Q: An arginine sits on a strand of this target site, offering a binder both its backbone and a long, charged side chain. The protein is polysaccharide deacetylase from Candidatus Methanoperedens nitroreducens, and the design is an 88-residue minibinder.

Target: MSLDFTLTKFRALCSAIAQHYPTLTLAEYFEDAELPDRFAMMRHDIDRRAGSALGTARVEREFGIRATYYFRMNGSVFRPELIKEIEGMGHEVGYHYEVLGKAKES

Starting binder: MKLSLPEEVDEEFFELLREQFPDEELEIEEEEEEEEVEVEVRGEEGHIIFIYNNPNGELFLIIFRFSRDSVRVRIFRISREILRRLLQ

Predicted starting complex, target first:
């Protein structure tokens, strides 16, 4: 617990969201299926701290929230076992690649 | 009542937020410049992006950032096209 204020505050946020909105993943939103009149979507962009993503994913599952997690593929902290665990909780997982615009800045 | 449209449409949600976070911790700012959305979404890790619609189908993107003493909330009105671009 270490008085981790980030995860504690995130849990409070998830409680508020779950009380007020049904949730969707981004993939569900863009499938052009019939959408509820009210909905919310949670998105996480994970650049360096893949381990922190497990914490938020578990909290979201606790509240029945399915979220979308995007992982940066060219990071040295890429951890496929963690990503599989998050996907196994029911979350959508996506990958953000550096596109052709990745300049070799010197 | 400084924030008229986003709070008015989802006042119940913001009341729930105020129940969770003390007033002195909760810093809410509505943004008017749409082009800043991509910079904010791509800028820093450790934030949470929350996207919702109102009954009129308008999309809002909210960025939450947590610190020891605050919850910073930035609200953007966005379009479906901007949302699709953020997936790239």
């Amino acid at each position: 617990m270490s008085l981790d204020f980030t995860l504690t505050k995130f849990r409070a946020l998830c409680s508020a969201i779950a009380q007020h909105y049904p949730t969707l993943t981004l993939a569900e939103y863009f499938e052009d299926a019939e959408l509820p009149d009210r909905f919310a979507m949670m998105r996480h962009d994970i650049d360096r701290r893949a381990g922190s993503a497990l914490g938020t994913a578990r909290v979201e599952r606790e509240f029945g929230i399915r979220a979308t997690y995007y992982f940066r593929m060219n990071g040295s902290v890429f951890r496929p076992e963690l990503i599989k665990e998050i996907e196994g909780m029911g979350h959508e997982v996506g990958y953000h690649y550096e596109v052709l615009g990745k300049a070799k800045e010197s | 009542m400084k924030l008229s449209l986003p709070e008015e449409v989802d006042e119940e949600f913001f009341e729930l937020l105020r129940e969770q976070f003390p007033d002195e911790e909760l810093e809410i700012e509505e943004e008017e410049e749409e082009e800043e959305v991509e910079v904010e979404v791509r800028g820093e890790e450790g934030h949470i992006i929350f996207i919702y619609n109102n009954p009129n189908g308008e999309l809002f993107l909210i960025i939450f950032r947590f610190s020891r003493d605050s919850v910073r909330v930035r609200i953007f009105r966005i379009s479906r096209e901007i949302l699709r671009r953020l997936l790239q």

How do they meet?

A: That arginine is the target's Arg43. The binder's second strand pairs with the target from Phe39 to Arg43, while its first and third helices cover neighbouring target helices. All structures and outcomes here are computed from predicted complexes and their interfaces, not measured.

Q: The first candidate is E45D+I48L. Binder Glu45 forms a salt bridge with target Arg48, and binder Ile48 rests against target Phe10, Met42 and His44. Does predicted binding rise?

A: No, it falls. Asp45 loses the bridge but stays near the like charge of target Asp47, and Leu48 only grazes target Met42 and Arg43. Shorter reach and altered branching could both contribute.

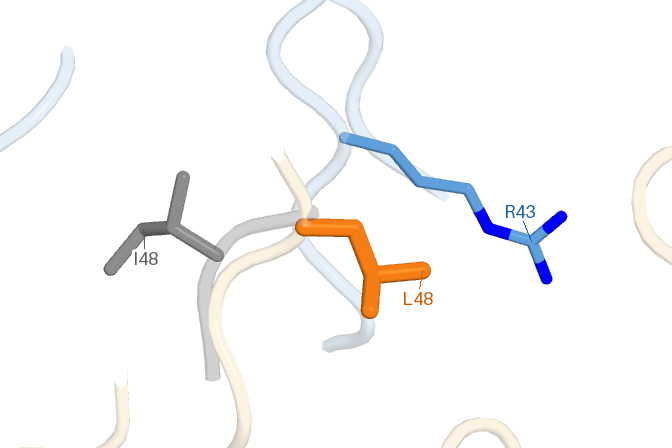
Binder I48L near target Arg43, with the old binder overlaid on the new pose, the old side chain gray, the new one orange and the target blue. These views use one predicted model apiece and draw its polar contacts as dashes; some don't hold up in repeat predictions, and the text doesn't count them.

Q: Binder Asn53 hydrogen-bonds to the target backbone at Asp37 and Phe39, binder Pro55 skims Asp37, and binder Phe66 covers target Thr6, Lys9, Phe10 and Leu13. Is N53Q+P55S+F66H bad news?

A: Yes, predicted binding suffers. Gln53 keeps most of the bonding and Ser55 meets target Arg38, but His66 leaves its patch for target Phe5. Uncovering that largely nonpolar surface is a plausible cost.

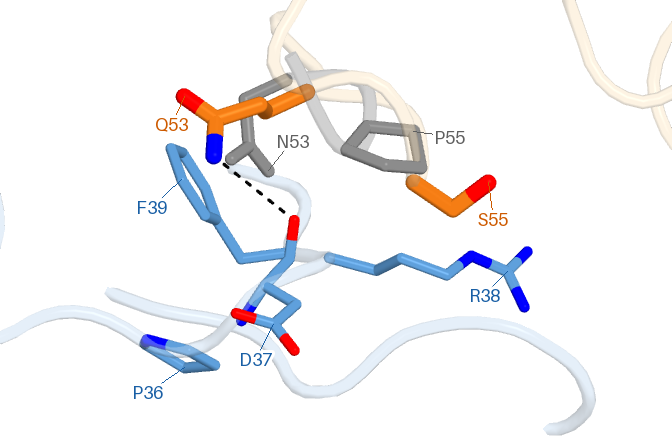
Binder N53Q+P55S beside target Pro36, Asp37, Arg38 and Phe39.

Q: Binder Phe13 contacts target Ala16, Ile17, His20 and Tyr21; binder Phe21 meets target Lys9 and Ala12; and binder Leu86 bonds through its backbone to target Arg43. True or false: F13I+F21Y+L86A would outperform the best design so far.

A: False, it is predicted to underperform badly. Binder Tyr21 gains a bond to the target's Lys9 backbone, but Ile13 hardly reaches the target and Ala86 has no lasting contact. The smaller side chains probably leave gaps.

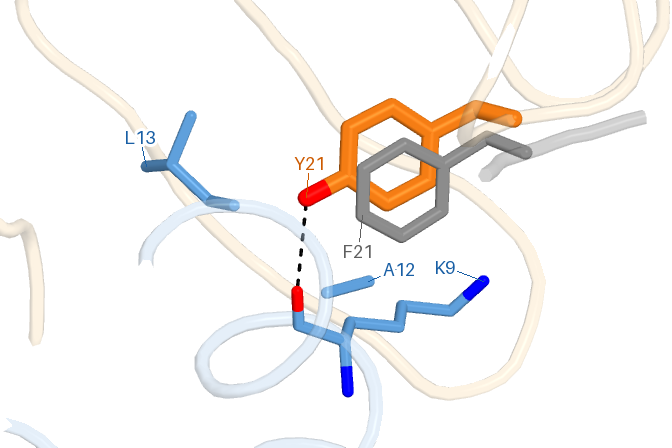
Binder F21Y with target Lys9, Ala12 and Leu13.

Q: Could you say whether Q20N+L86S+Q88L is favourable? Binder Gln20 touches target Ala12, while the backbones of binder Leu86 and Gln88 bond to target Arg43 and His96, respectively.

A: No, the prediction is strongly unfavourable. Asn20 keeps its contact, but Ser86 disengages and Leu88 trades its bond for contact with target Phe30. The binder's tail may be less well anchored.

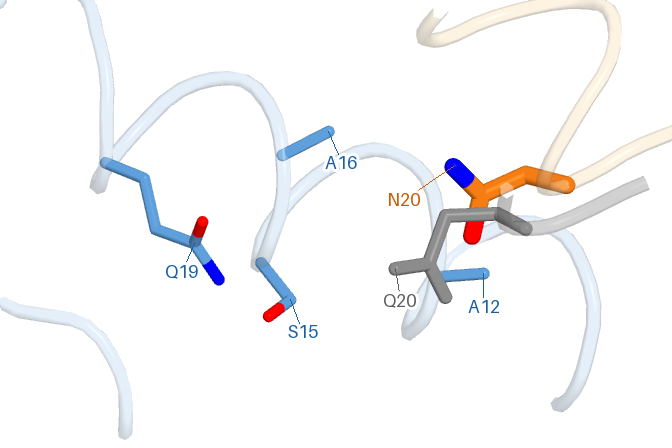
Binder Q20N with target Ala12, Ser15, Ala16 and Gln19.

Q: Can F13R+I51F+L87I be regarded as beneficial? Binder Phe13 covers the patch around target Ile17, binder Ile51 pairs backbones with target Met41, and binder Leu87 contacts target Leu26, Phe30 and Tyr70.

A: No, it is modelled as highly detrimental, and the binder shifts. Ile87 keeps the same partners, but Arg13 retains only target Tyr21 and Phe51 loses the backbone pairing. Disturbing helix and strand together likely explains the drop.

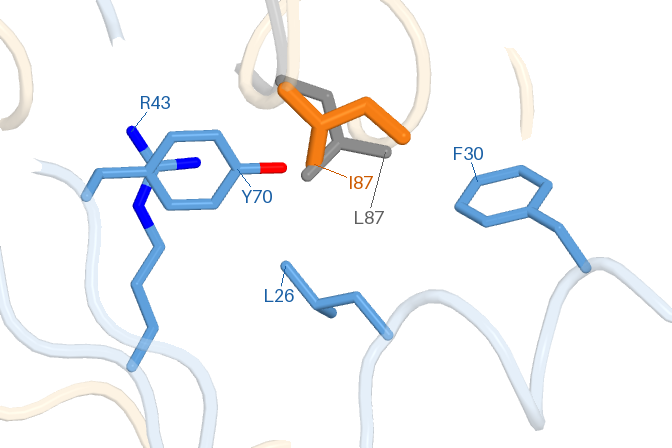
Binder L87I among target Leu26, Phe30, Arg43 and Tyr70.

Q: Binder Phe64 lies against target Leu13, and binder Leu87 against target Leu26, Phe30 and Tyr70. Determine whether predicted binding rises after F64Y+L87G.

A: No, it falls sharply, and the binder's placement is too uncertain to read contacts. Glycine removes a nonpolar side chain and tyrosine adds a hydroxyl near a nonpolar one, so either might hurt.

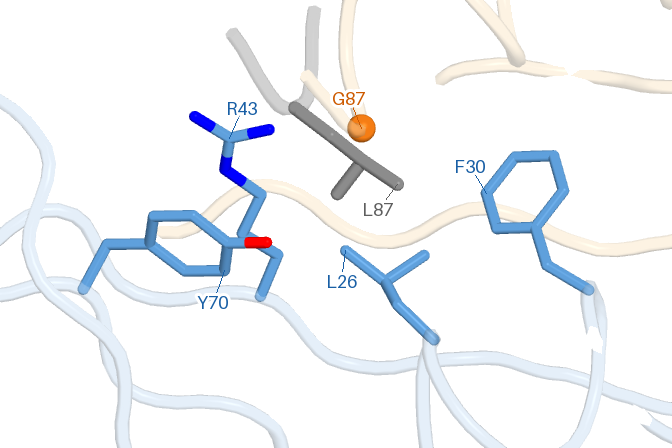
Binder L87G with target Leu26, Phe30, Arg43 and Tyr70.

Q: Is I51R+R80Y+L86N bad news? Binder Ile51 and Leu86 bond to the target strand, while binder Arg80 contacts target Tyr29 and Phe30 and forms a salt bridge with target Asp32.

A: Yes, predicted binding suffers greatly, and no reliable arrangement emerges. Making nonpolar positions polar while removing the bridging charge could be responsible, but that is inference from chemistry alone.

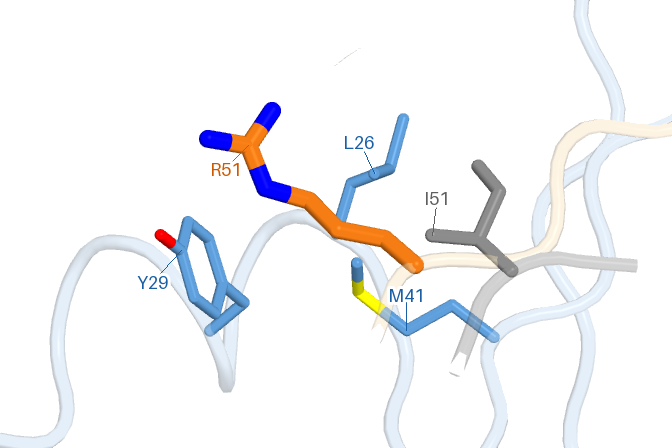
Binder I51R with target Leu26, Tyr29 and Met41.

Q: Binder Glu12 touches target His20, binder Phe13 spans the adjoining patch, and binder Gln88 bonds to target His96. True or false: E12T+F13A+Q88D would beat the best design so far.

A: False, it is expected to fall far short. Thr12 keeps its partner, but Ala13 loses hold and Asp88 only brushes target His96. Like isoleucine and arginine, alanine seems unable to stand in for the binder's Phe13 ring, though none is tested alone.

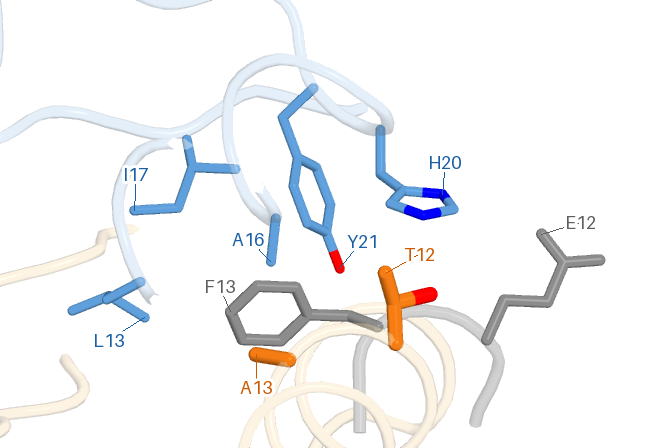
Binder E12T+F13A facing target Leu13, Ala16, Ile17, His20 and Tyr21.

Q: Would E12D+I48V+I51A be a favourable change? Binder Glu12 meets target His20, binder Ile48 meets target Phe10, Met42 and His44, and binder Ile51 pairs with target Met41.

A: No, it is computed to be unfavourable. Asp12 barely reaches its partner, Val48 keeps only target Phe10, and backbone pairing disappears at target Met41 and Phe39. Side-chain bulk probably helps hold the strands where their backbones can bond.

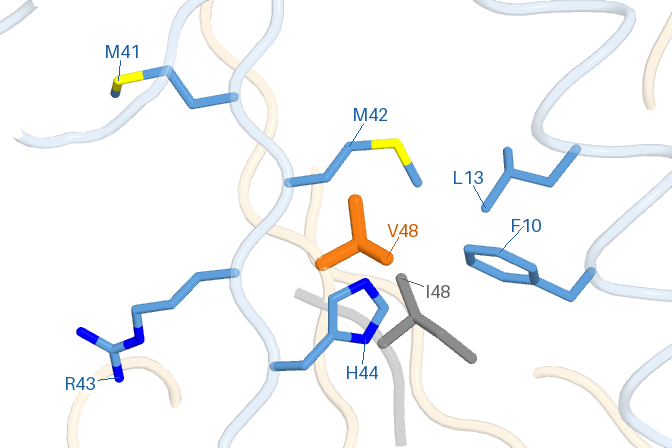
Binder I48V with target Phe10, Leu13, Met41, Met42, Arg43 and His44.

Q: Binder Glu44 and Gly46 have no persistent target contact, and binder Ile49 pairs backbones with target Arg43 and leans against it. Can E44K+G46P+I49V be considered beneficial?

A: Yes, it is predicted to be beneficial, and all three replacements carry forward. Val49 preserves the pairing, Lys44 just reaches target Asp47, and Pro46 makes no regular contact. Binder Glu45 no longer sits close to the like charge of target Asp47. Less repulsion or a stiffer loop may help, but the credit cannot be divided.

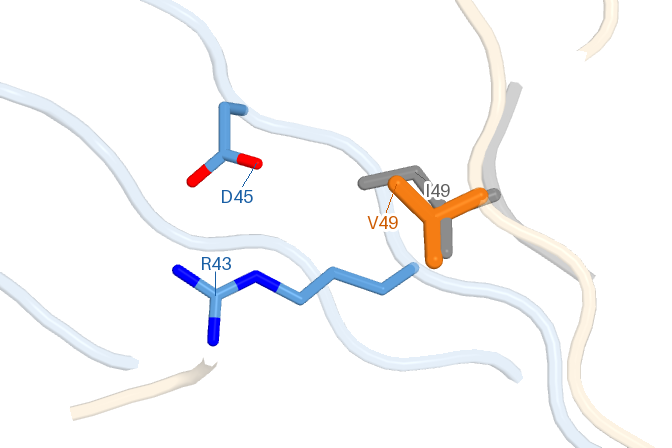
Binder I49V beside target Arg43 and Asp45.

Q: In that design, binder Tyr52 contacts target Tyr21 and Ala40, and binder Asn53 bonds to the target backbone at Asp37 and Phe39. Does predicted binding rise after Y52F+N53I?

A: No, it falls. Phe52 keeps only target Tyr21, and Ile53 touches target Phe39 without the hydrogen bonds. Isoleucine lacks asparagine's amide, which probably helps fasten this end of the strand.

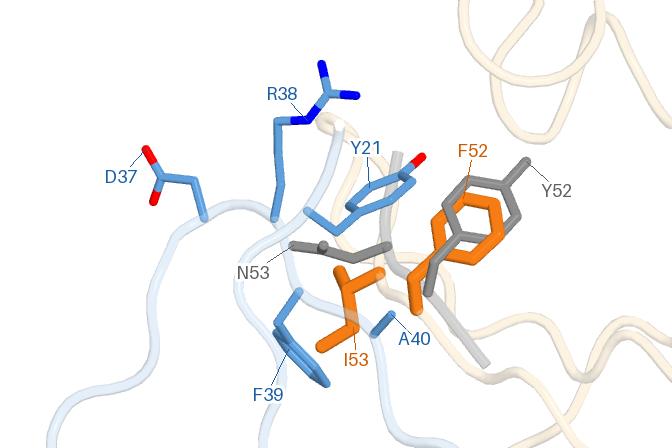
Binder Y52F+N53I with target Tyr21, Asp37, Arg38, Phe39 and Ala40.

Q: Binder Phe21 rests on target Lys9 and Ala12, while binder Pro55 has no settled partner. Is F21Q+P55A bad news?

A: Yes, modelled binding suffers severely, and the binder cannot be placed with confidence. Losing the ring against the target helix is one possible cause, and a looser loop is another.

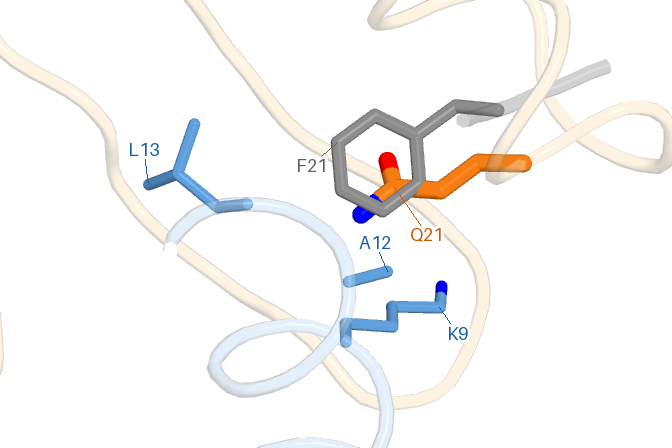
Binder F21Q with target Lys9, Ala12 and Leu13.

Q: Binder Tyr52 meets target Tyr21 and Ala40, binder Phe66 covers target Thr6, Lys9 and Phe10, and binder Leu87 now touches target Leu26. True or false: Y52K+F66W+L87H would outperform the best design so far.

A: False, it would underperform, according to the prediction. His87 adds hydrogen bonding to target Tyr70, but Lys52 loses target Ala40 and Trp66 loses target Phe10. The new bonds apparently do not repay poorer fit elsewhere.

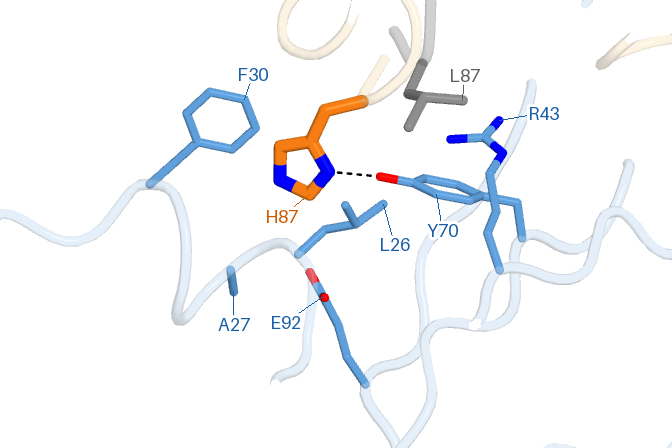
Binder L87H among target Leu26, Ala27, Phe30, Arg43, Tyr70 and Glu92.

Q: Could you say whether F64A+F66L is favourable? Binder Phe64 contacts target Leu13, next to binder Phe66 on target Thr6, Lys9 and Phe10.

A: No, it is predicted to be unfavourable. Leu66 keeps the same partners, whereas Ala64 no longer reaches the target. That points toward lost coverage of target Leu13, without clearing the other replacement.

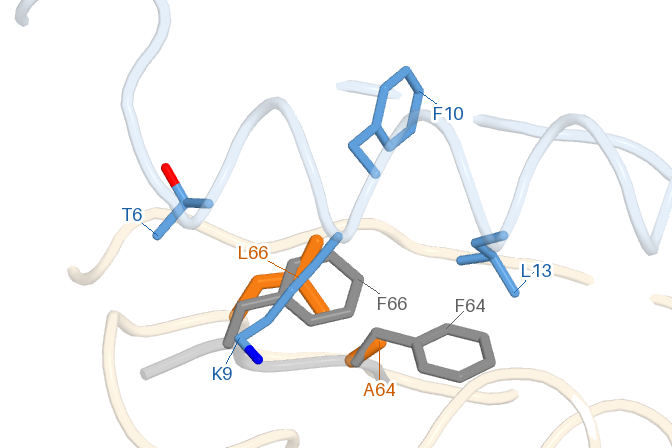
Binder F64A+F66L against target Thr6, Lys9, Phe10 and Leu13.

Q: Binder Pro55 still lacks a stable contact, and binder Leu87 touches target Leu26. Can P55W+L87V be regarded as beneficial?

A: Yes, it is modelled as beneficial, and both replacements join the best design so far. Val87 settles against target Phe30, while Trp55 finds no consistent partner. Elsewhere, binder Asp10 gains hydrogen bonds to target His20 and Tyr21 as other first-helix contacts disappear. The local contacts do not readily explain the gain.

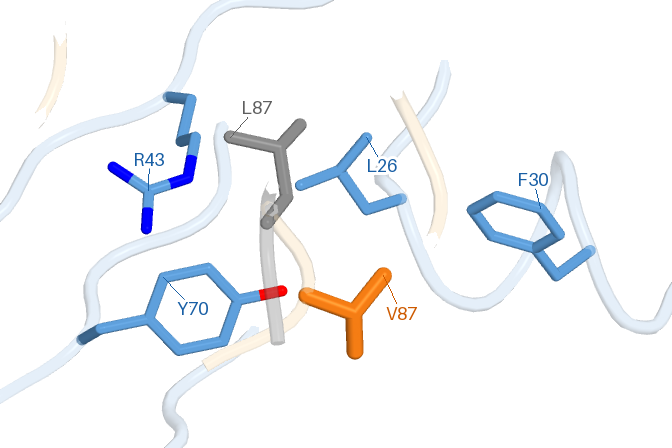
Binder L87V among target Leu26, Phe30, Arg43 and Tyr70.

Q: Binder Glu24 now forms a salt bridge with target Lys9, and binder Phe50 nestles among target Ile17, Tyr21, Ala40 and Met42. Determine whether predicted binding rises after E24Y+F50D.

A: No, it falls steeply. Tyr24 loses the bridge, and Asp50 only skims target Met41 and Met42. A short, charged side chain is probably a poor substitute for a ring in this hydrophobic patch.

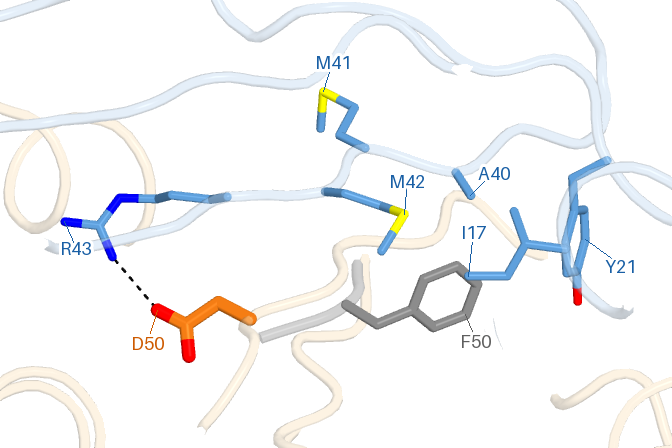
Binder F50D with target Ile17, Tyr21, Ala40, Met41, Met42 and Arg43.

Q: Is F21Y+E24Y+Y52F bad news? Binder Phe21 contacts target Lys9, Ala12 and Leu13, binder Glu24 pairs with that lysine, and binder Tyr52 meets target Tyr21 and Ala40.

A: Yes, expected binding suffers. Phe52 keeps its partners, binder Tyr21 bonds to the target's Lys9 backbone but loses target Leu13, and Tyr24 touches the lysine without matching its charge. The lost bridge and nonpolar contact may outweigh the new bond.

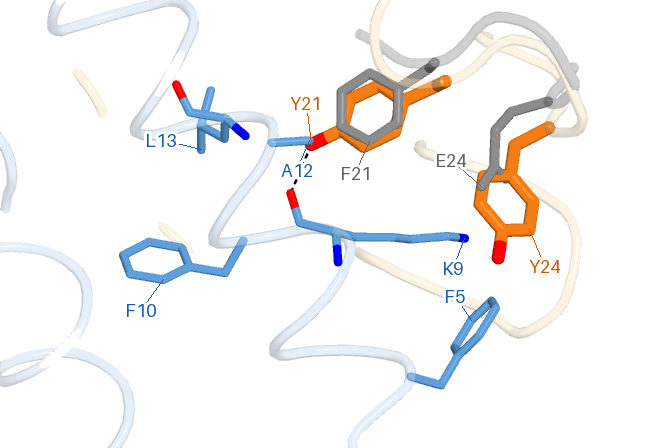
Binder F21Y+E24Y with target Phe5, Lys9, Phe10, Ala12 and Leu13.

Q: Binder Lys44 lies near the like charge of target Arg72, while binder Val49 and Leu86 both touch target Arg43 and bond to it through their backbones. True or false: K44R+V49E+L86S would beat the best design so far.

A: False, it is predicted to underperform. Arg44 has no regular contact, while Glu49 adds a salt bridge and Ser86 a hydrogen bond to target Arg43. Stripping water from these polar groups may cost more than the bonds return, and binder Asp10 also loses its bonds to target His20 and Tyr21.

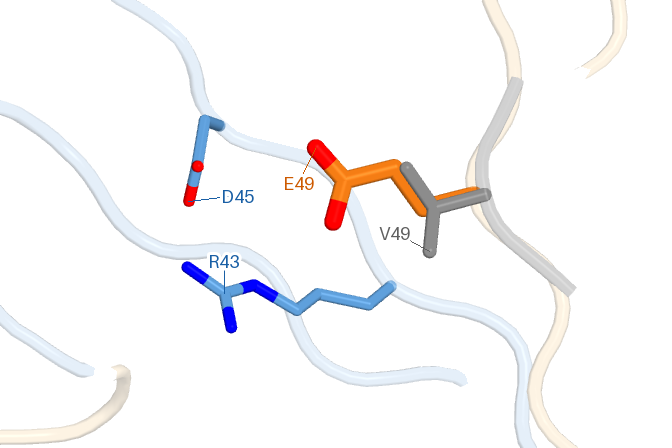
Binder V49E beside target Arg43 and Asp45.

Q: Which design comes out best overall?

A: The one carrying E44K+G46P+I49V+P55W+L87V. It is predicted to bind far better than the start, with a confidently modelled interface.

Final binder: MKLSLPEEVDEEFFELLREQFPDEELEIEEEEEEEEVEVEVRGKEPHIVFIYNNWNGELFLIIFRFSRDSVRVRIFRISREILRRLVQ

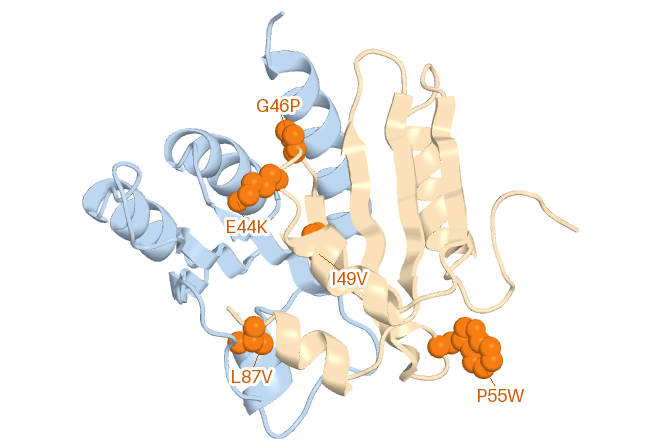
The whole final complex, with the target pale blue, the binder pale orange and the side chains that differ from the start as orange spheres.

Q: What does this target want from a binder?

A: The predictions favour a strand that pairs binder Val49, Ile51 and Asn53 with target Arg43, Met41 and Phe39, using branched nonpolar side chains at the first two positions and an amide at the third. Around it, they favour binder rings at Phe13, Phe21, Phe50, Tyr52, Phe64 and Phe66, along with Ile48, covering the target's helix and adjoining strand. Binder Arg80, Leu83 and Val87 cover the region around target Phe30, and binder Leu86 lies against target Arg43. At the edges, binder Asp10 and Glu24 complement target Arg38 and Lys9, and a less acidic loop appears to suit target Asp47.

The predictions argue against shrinking those rings or making them polar, disturbing the strand pairing, or trading nonpolar fit for extra hydrogen bonds. Because every candidate combines replacements, these preferences for individual positions remain inferences.